# Fitting a helical minibinder to an Enterococcus response regulator

A protein surface that mixes greasy side chains with charged ones poses a double problem: a binder must cover the nonpolar groups while leaving the polar ones either a partner or access to water. Here that surface belongs to a LytR/AlgR family response regulator transcription factor from Enterococcus.

Target sequence: MNIALYDGNNSKLKQIKSCIRALDNYEYKLETFGDKSELLARIHKNRKEFDIYFLSIDSDTPDGLKVAEEIRKVNLAALIIFMSQNDSQMSNVFEFHAFDYLLRPVAMEQIEISLKRARKYIGGNQAYVEFSFKREKFVLLLDEIIYVTKSGRIAYIHTKDEIYKSYLTMSEIVTKLSDSRFIRVHGSYVINLNYVTRIVRDEVFLYTFEDSSVEPKEAAISISRRFKEDFQKSIEGYRIPYK

The starting minibinder, 94 residues long: MRGLWYRAFKIVQRVQYELGPDNEFIQDFYDLLSKLLKKVKKADSRKSRKKAAEDVQKELRKSMRRNSGRLDRSDPQDIERALKEIFDILLSSR

All structures and binding effects described here come from computational prediction, not laboratory measurement.

At the start, W5 and F9 of binder helix 1 lie against target M90, while F9, V12 and the helix 2 leucines L33 and L37 gather around target F94. Binder Q13, Q16 and Y30 supply hydrogen bonds. Each round changes the parent, the best design so far. Residues belong to the binder unless marked as the target's.

## The loop after helix 1 and its flanking helices

Round 1 tries M1G+D22Q+L33A, and computed binding goes down. In the parent, M1 has no lasting contact, loop residue D22 hydrogen-bonds to target N125, and L33 rests on target F94. The variant cannot be placed reliably, so its contacts are unknown. Alanine may leave the aromatic ring less covered, but the three changes cannot be separated.

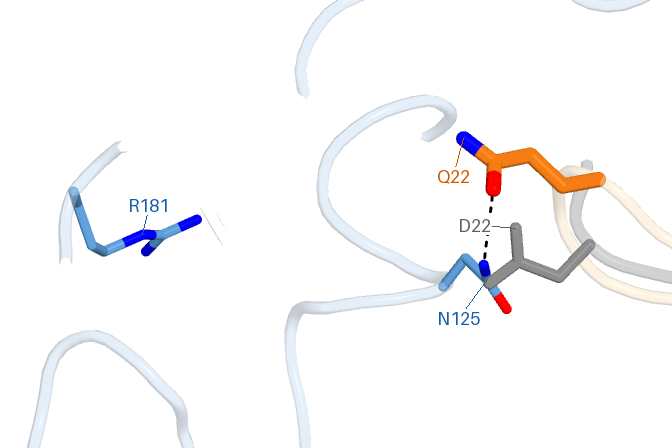
D22Q is shown near target N125 and R181, with the old side chain gray, the new one orange and target residues blue, as in all close-ups. In every panel, a dashed line is a polar contact in that particular model; a bond that most other predictions lack is treated as absent in the text.

With Q16V+S34H, round 2 comes out behind in the prediction. Q16 lies against target F99 and hydrogen-bonds to the backbone of target A98, while S34 on helix 2 only grazes target E95. No dependable pose emerges. Valine lacks glutamine's reach and amide, and histidine needs more room than serine, so either could be responsible.

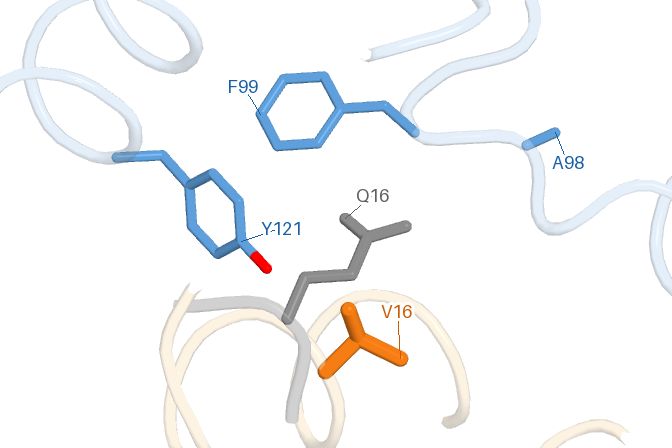
Q16V is shown with target A98, F99 and Y121.

Round 3 makes the single change P21I, and predicted binding is reduced. The loop proline sits against target Y121 and N125, whereas the variant's placement is uncertain. Since isoleucine is also nonpolar, the likelier loss is proline's compact shape or its restraint on the backbone.

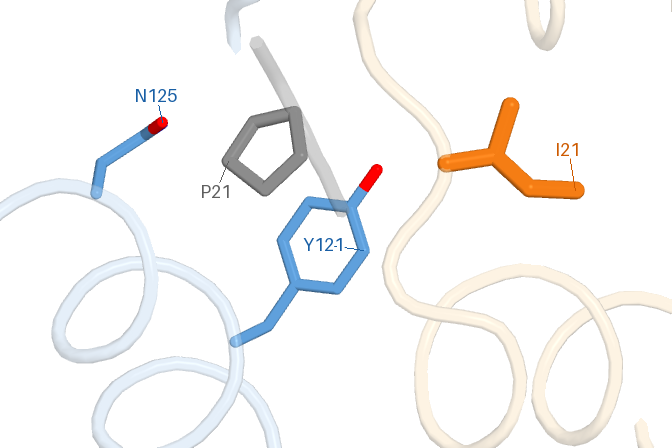
P21I is overlaid on the parent's pose beside target Y121 and N125.

Y30F+L33R+R70V, in round 4, is inferior by the score. Y30 on helix 2 leans on target H97 and hydrogen-bonds to the backbone of target A98; R70, in a later loop, has no regular partner. Phenylalanine removes the hydroxyl, and arginine puts a charge where L33 meets target F94. Both are plausible costs, though there is no trustworthy pose to check them against.

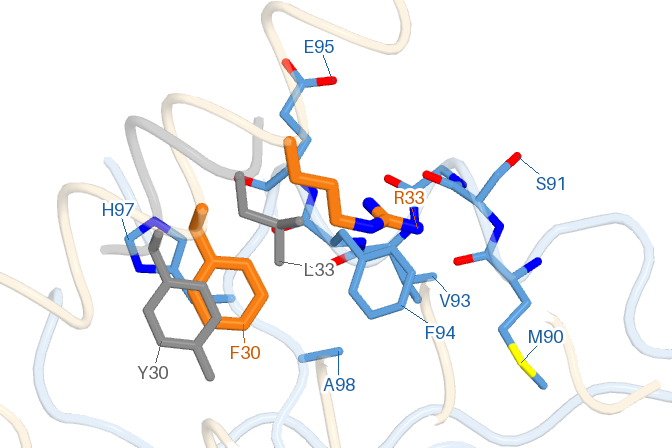
Y30F+L33R is laid onto the parent's pose with target M90 through E95, H97 and A98.

## The patch around target F94 and the positions beyond it

In round 5, L37V makes computed binding go up. Leucine at this helix 2 position touches target F94; valine keeps that contact and also meets target S91. The shorter side chain may let the helix settle more snugly while keeping the ring covered. This variant becomes the parent.

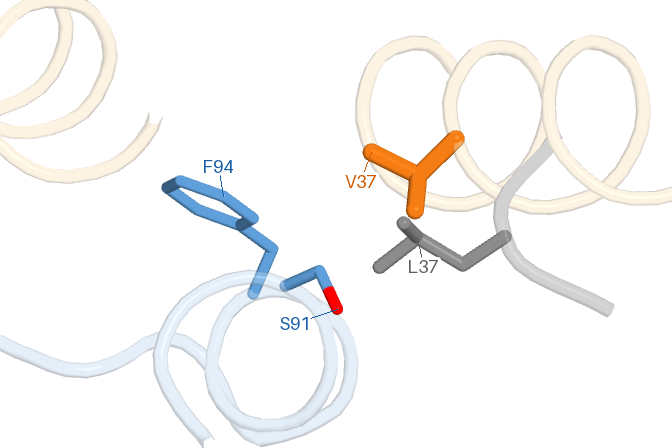
L37V is shown beside target S91 and F94.

Round 6 combines W5F+V40L+D55K and comes out behind in the prediction. W5 spans target M90, S91 and F94, but the smaller F5 reaches only the methionine. Positions 40 (helix 2) and 55 (helix 3) make no consistent contact before or after. Elsewhere, Q16 loses its hydrogen bond to target A98 and K41 its bond to target N92, despite gains such as F9 against target V93. Reduced aromatic coverage is a reasonable suspect, though this round does not isolate it.

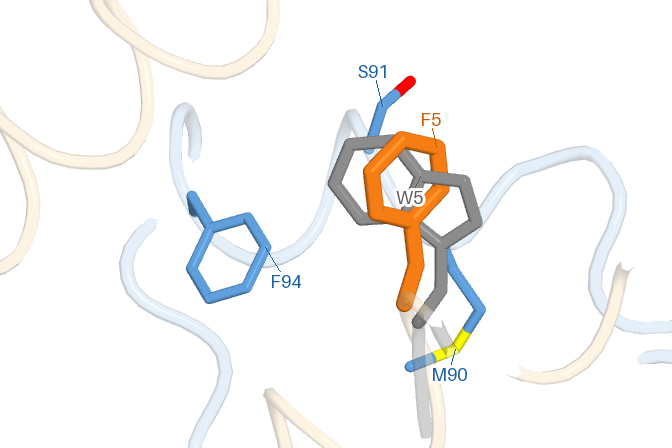
W5F is shown with target M90, S91 and F94.

Predicted binding is reduced by R73P in round 7. This loop arginine has no persistent contact with the target, and the variant gives no reliable pose, so contacts do not explain the result.

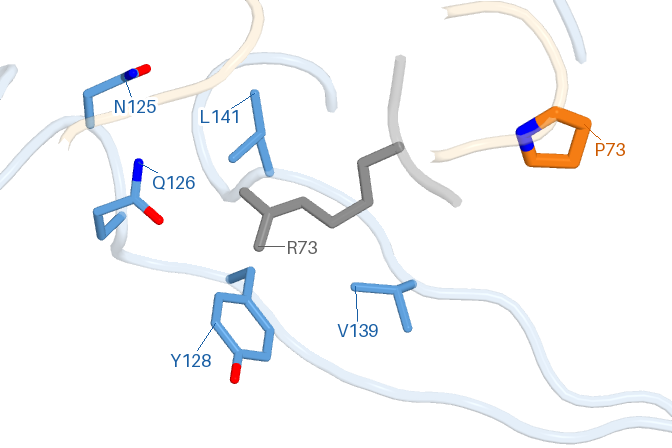
R73P is overlaid on the parent's pose, with target N125, Q126, Y128, V139 and L141 drawn.

Round 8 pairs W5F+R73P and is inferior by the score. The tryptophan that covers target M90, S91 and F94 is gone, and where its replacement sits is unresolved. Because R73P is already unfavorable alone in this parent, the smaller ring's share is unclear.

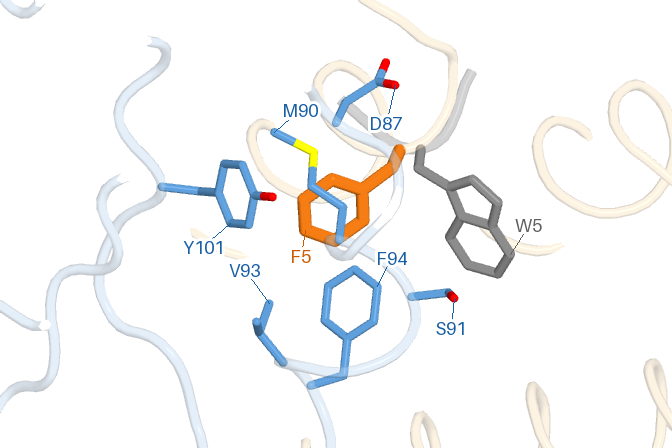
W5F is laid onto the parent's pose among target D87, M90, S91, V93, F94 and Y101.

## Helix 1 and the N-terminus

With Q13R+V37L in round 9, computed binding goes down sharply. Q13 hydrogen-bonds to target D100 and the backbone of target F99, while V37 meets target S91 and F94; the variant has no credible placement. Restoring leucine undoes the gain of round 5, and the size of the drop suggests that arginine adds a cost. It might look attractive beside an aspartate, but it cannot accept hydrogen bonds as glutamine's amide does, and target R117 is close enough that repulsion is possible.

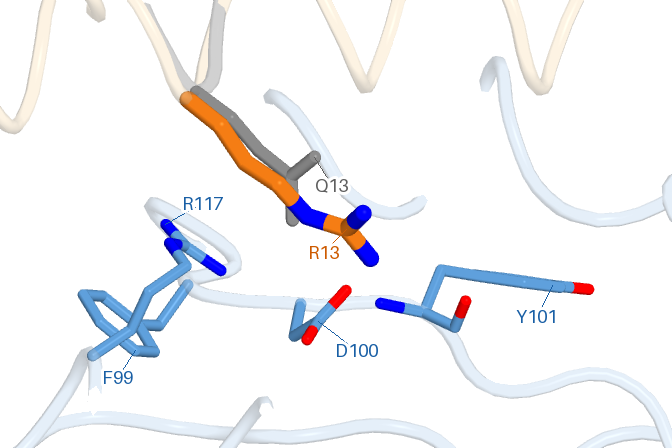
Q13R is overlaid on the parent's pose near target F99, D100, Y101 and R117.

Round 10, K10I, comes out behind in the prediction. The helix 1 lysine just brushes target D100, and isoleucine finds no steady partner. The binder shifts, bringing Q13 against target F99 and Y17 against target Y121, without net benefit. Lysine may offer a loose attraction to the aspartate that a hydrocarbon cannot.

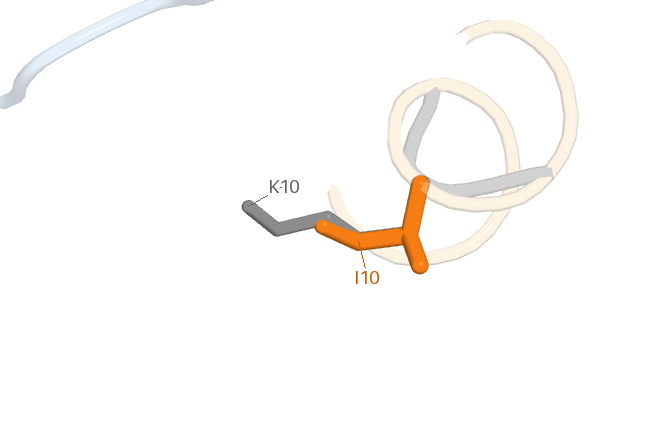
K10I is shown with the parent laid onto the new pose and no target residue near enough to draw.

W5Y+K41Q reduces predicted binding in round 11. Tyrosine keeps target M90 but trades target S91 and F94 for target D87. On helix 2, Q41 retains lysine's hydrogen bond to target S91 and drops the one to target N92. In the shifted pose, R2 reaches target L103 and K38 forms a salt bridge with target E95, while Y6 leaves target M90. The new contacts may be poor compensation for lost nonpolar packing.

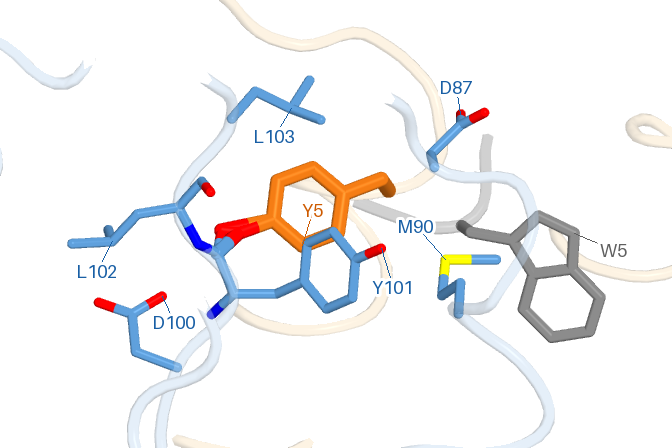
W5Y is shown near target D87, M90 and D100 through L103, with the parent laid onto the new pose.

Round 12 tests W5F alone, and it is far inferior by the score. The variant cannot be positioned with confidence. Here the loss belongs to position 5, probably because a single ring cannot match tryptophan's broad coverage of target M90, S91 and F94. The contacts do not reveal why the drop is larger than in rounds 6 and 8.

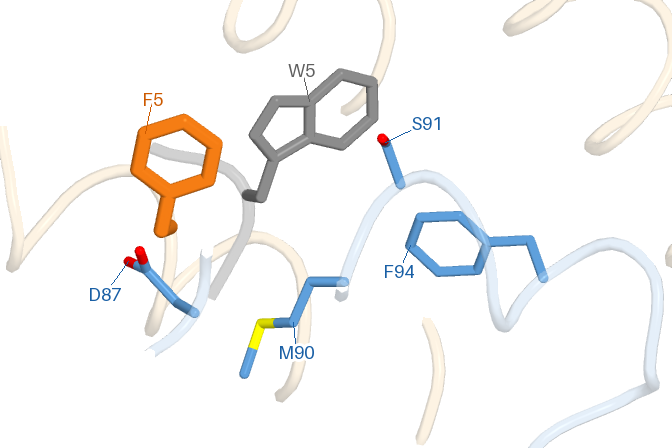
W5F is overlaid on the parent's pose with target D87, M90, S91 and F94.

Computed binding goes down with G3V in round 13. This glycine, in the loop before helix 1, makes only glancing contact with target D87, and the variant's pose is uncertain. A branched side chain may crowd the aspartate or disfavor a backbone shape that glycine permits.

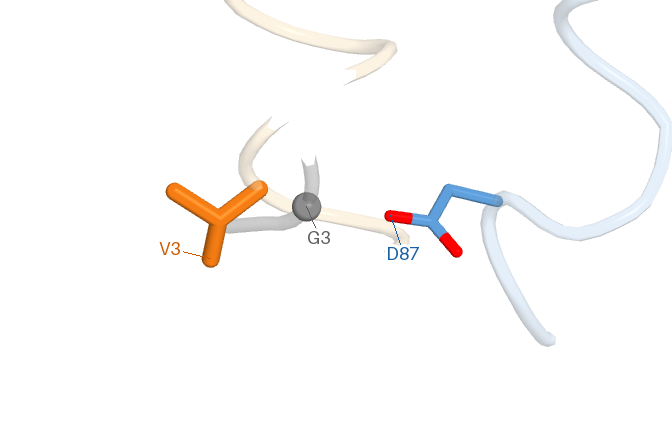
G3V is laid onto the parent's pose next to target D87.

## The polar rim and the aromatic core

Round 14 introduces D22Q+Q77R, and predicted binding is greatly improved. By now loop residue D22 has no stable target contact, and neither does its replacement, nor either residue at position 77 on helix 4. The pose shifts, but direct contacts do not explain the gain. The binder's net charge becomes more positive, which might matter, though neither change can be credited alone. Both join V37 in the new parent.

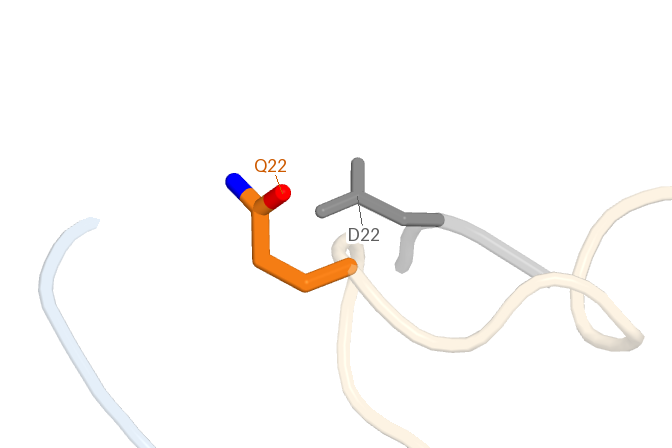
D22Q is shown with the parent laid onto the new pose and no target residue within drawing range.

Y17D+Q27L+R73P comes out ahead in the prediction in round 15. On helix 1, Y17 has no settled partner, whereas D17 forms a salt bridge with target R117 and a backbone hydrogen bond to target Y121. On helix 2, Q27 only skims target L76 and H97, while L27 rests against target H97 and R239. Position 73 stays out of steady contact.

As the pose shifts, G3 gains a backbone hydrogen bond to target D87, Y6 meets target L103 and P21 meets target L79, though K41 loses its bond to target N92. Charge pairing and added packing could both contribute. All three changes carry forward, which does not show that R73P itself helps.

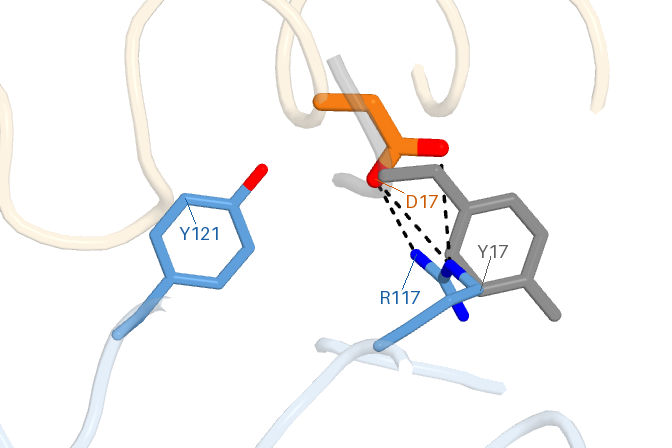
Y17D is shown with target R117 and Y121, with the parent laid onto the new pose.

In round 16, F9V+E24H+L27M falls far behind in the prediction. F9 nestles among target M90, F94, A98, D100 and Y101; valine reaches only target M90 and V93. E24 on helix 2 lies against target G237 and Y238 and hydrogen-bonds to the backbone of target R239, whereas histidine bonds to target Y195. M27 keeps target H97 but exchanges target R239 for target L141. The binder moves, and D31 loses its salt bridge to target R239. An underfilled core and a disrupted rim are both plausible causes.

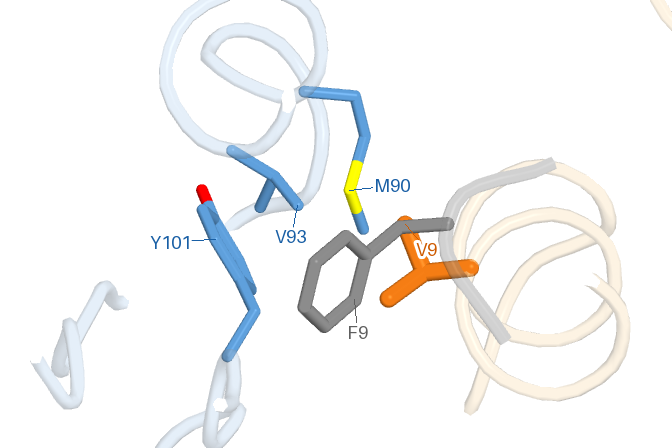
F9V is shown with target M90, V93 and Y101, with the parent laid onto the new pose.

Round 17 applies W5F to the current parent, and computed binding goes down. F5 gives up target S91 but touches target D87, M90, V93, F94 and Y101, and its backbone hydrogen-bonds to the aspartate. Meanwhile, E24 loses its packing against target G237 and Y238, and L27 leaves target R239. Seating the smaller ring may come at the expense of the rim; a longer list of neighbors need not mean a better fit.

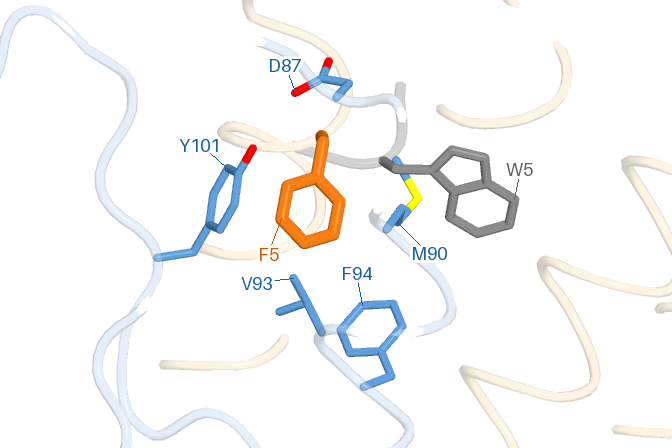
W5F is shown among target D87, M90, V93, F94 and Y101, with the parent laid onto the new pose.

D17V+S74A, in round 18, is superior by the score. Valine replaces the salt bridge to target R117 with packing against that residue and keeps the backbone hydrogen bond to target Y121. Loop position 74 has no lasting contact in either form. E24 gains a salt bridge with target R239, while Q16 loses its bond to target A98 and R66 leaves target E236. Arginine's hydrocarbon stem may suit a nonpolar neighbor, although the two changes are not tested separately. Both are kept.

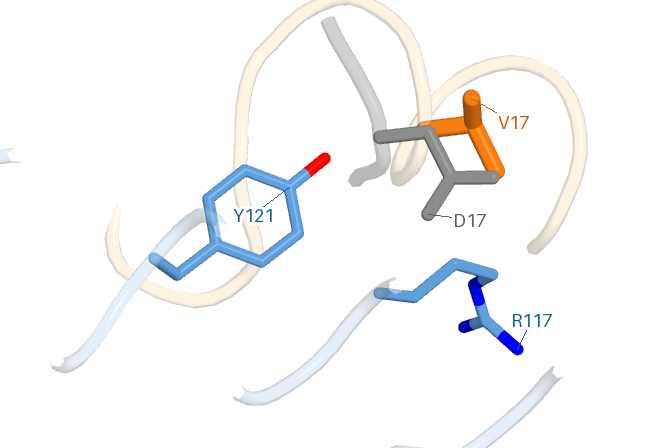
D17V is shown beside target R117 and Y121.

## The whole interface

The round 18 design is the best overall, with predicted binding greatly improved over the start and a confidently modelled interface. It carries D22Q+Q27L+L37V+R73P+S74A+Q77R, together with valine in place of the original Y17.

Final sequence: MRGLWYRAFKIVQRVQVELGPQNEFILDFYDLLSKLVKKVKKADSRKSRKKAAEDVQKELRKSMRRNSGRLDPADPRDIERALKEIFDILLSSR

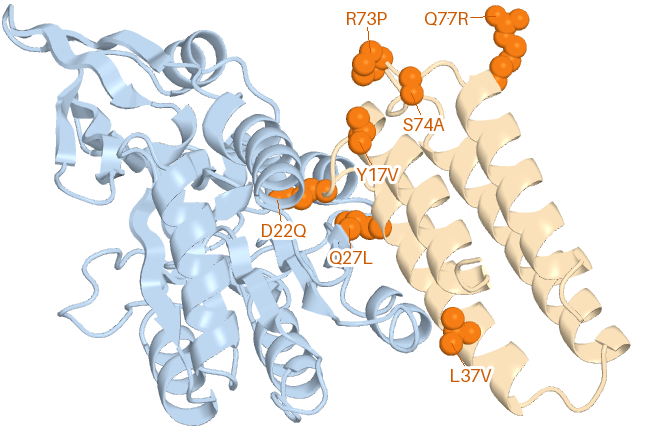
The final complex is shown with the target pale blue, the binder pale orange and side chains that differ from the start as orange spheres.

The predictions favor broad nonpolar coverage of target M90 and F94: tryptophan at binder position 5, aromatic Y6 and F9, leucine at 33 and a compact valine at 37. Single changes support W5 and V37 directly, while the case for the others rests on contacts or combined changes.

Around that core, the favored designs keep Q13 for hydrogen bonds to target D100 and the F99 backbone, Q16 beside target F99 and R117, and Y30 bonded to the backbone of target A98. The loops retain G3 and P21, and valine at 17 fits against target R117. At the rim, acidic E24, D28 and D31 pair with target R239, with L27 packed alongside. Q22 ends up hydrogen-bonded to the backbone of target A77, although the large gain from D22Q+Q77R precedes that contact and remains unexplained.

The predictions disfavor a smaller ring at position 5, valine at 3, and isoleucine at 10 or 21. More tentatively, they argue against shrinking F9 or L33, removing the polar groups of Q16 or Y30, and placing arginine at 13 or 33.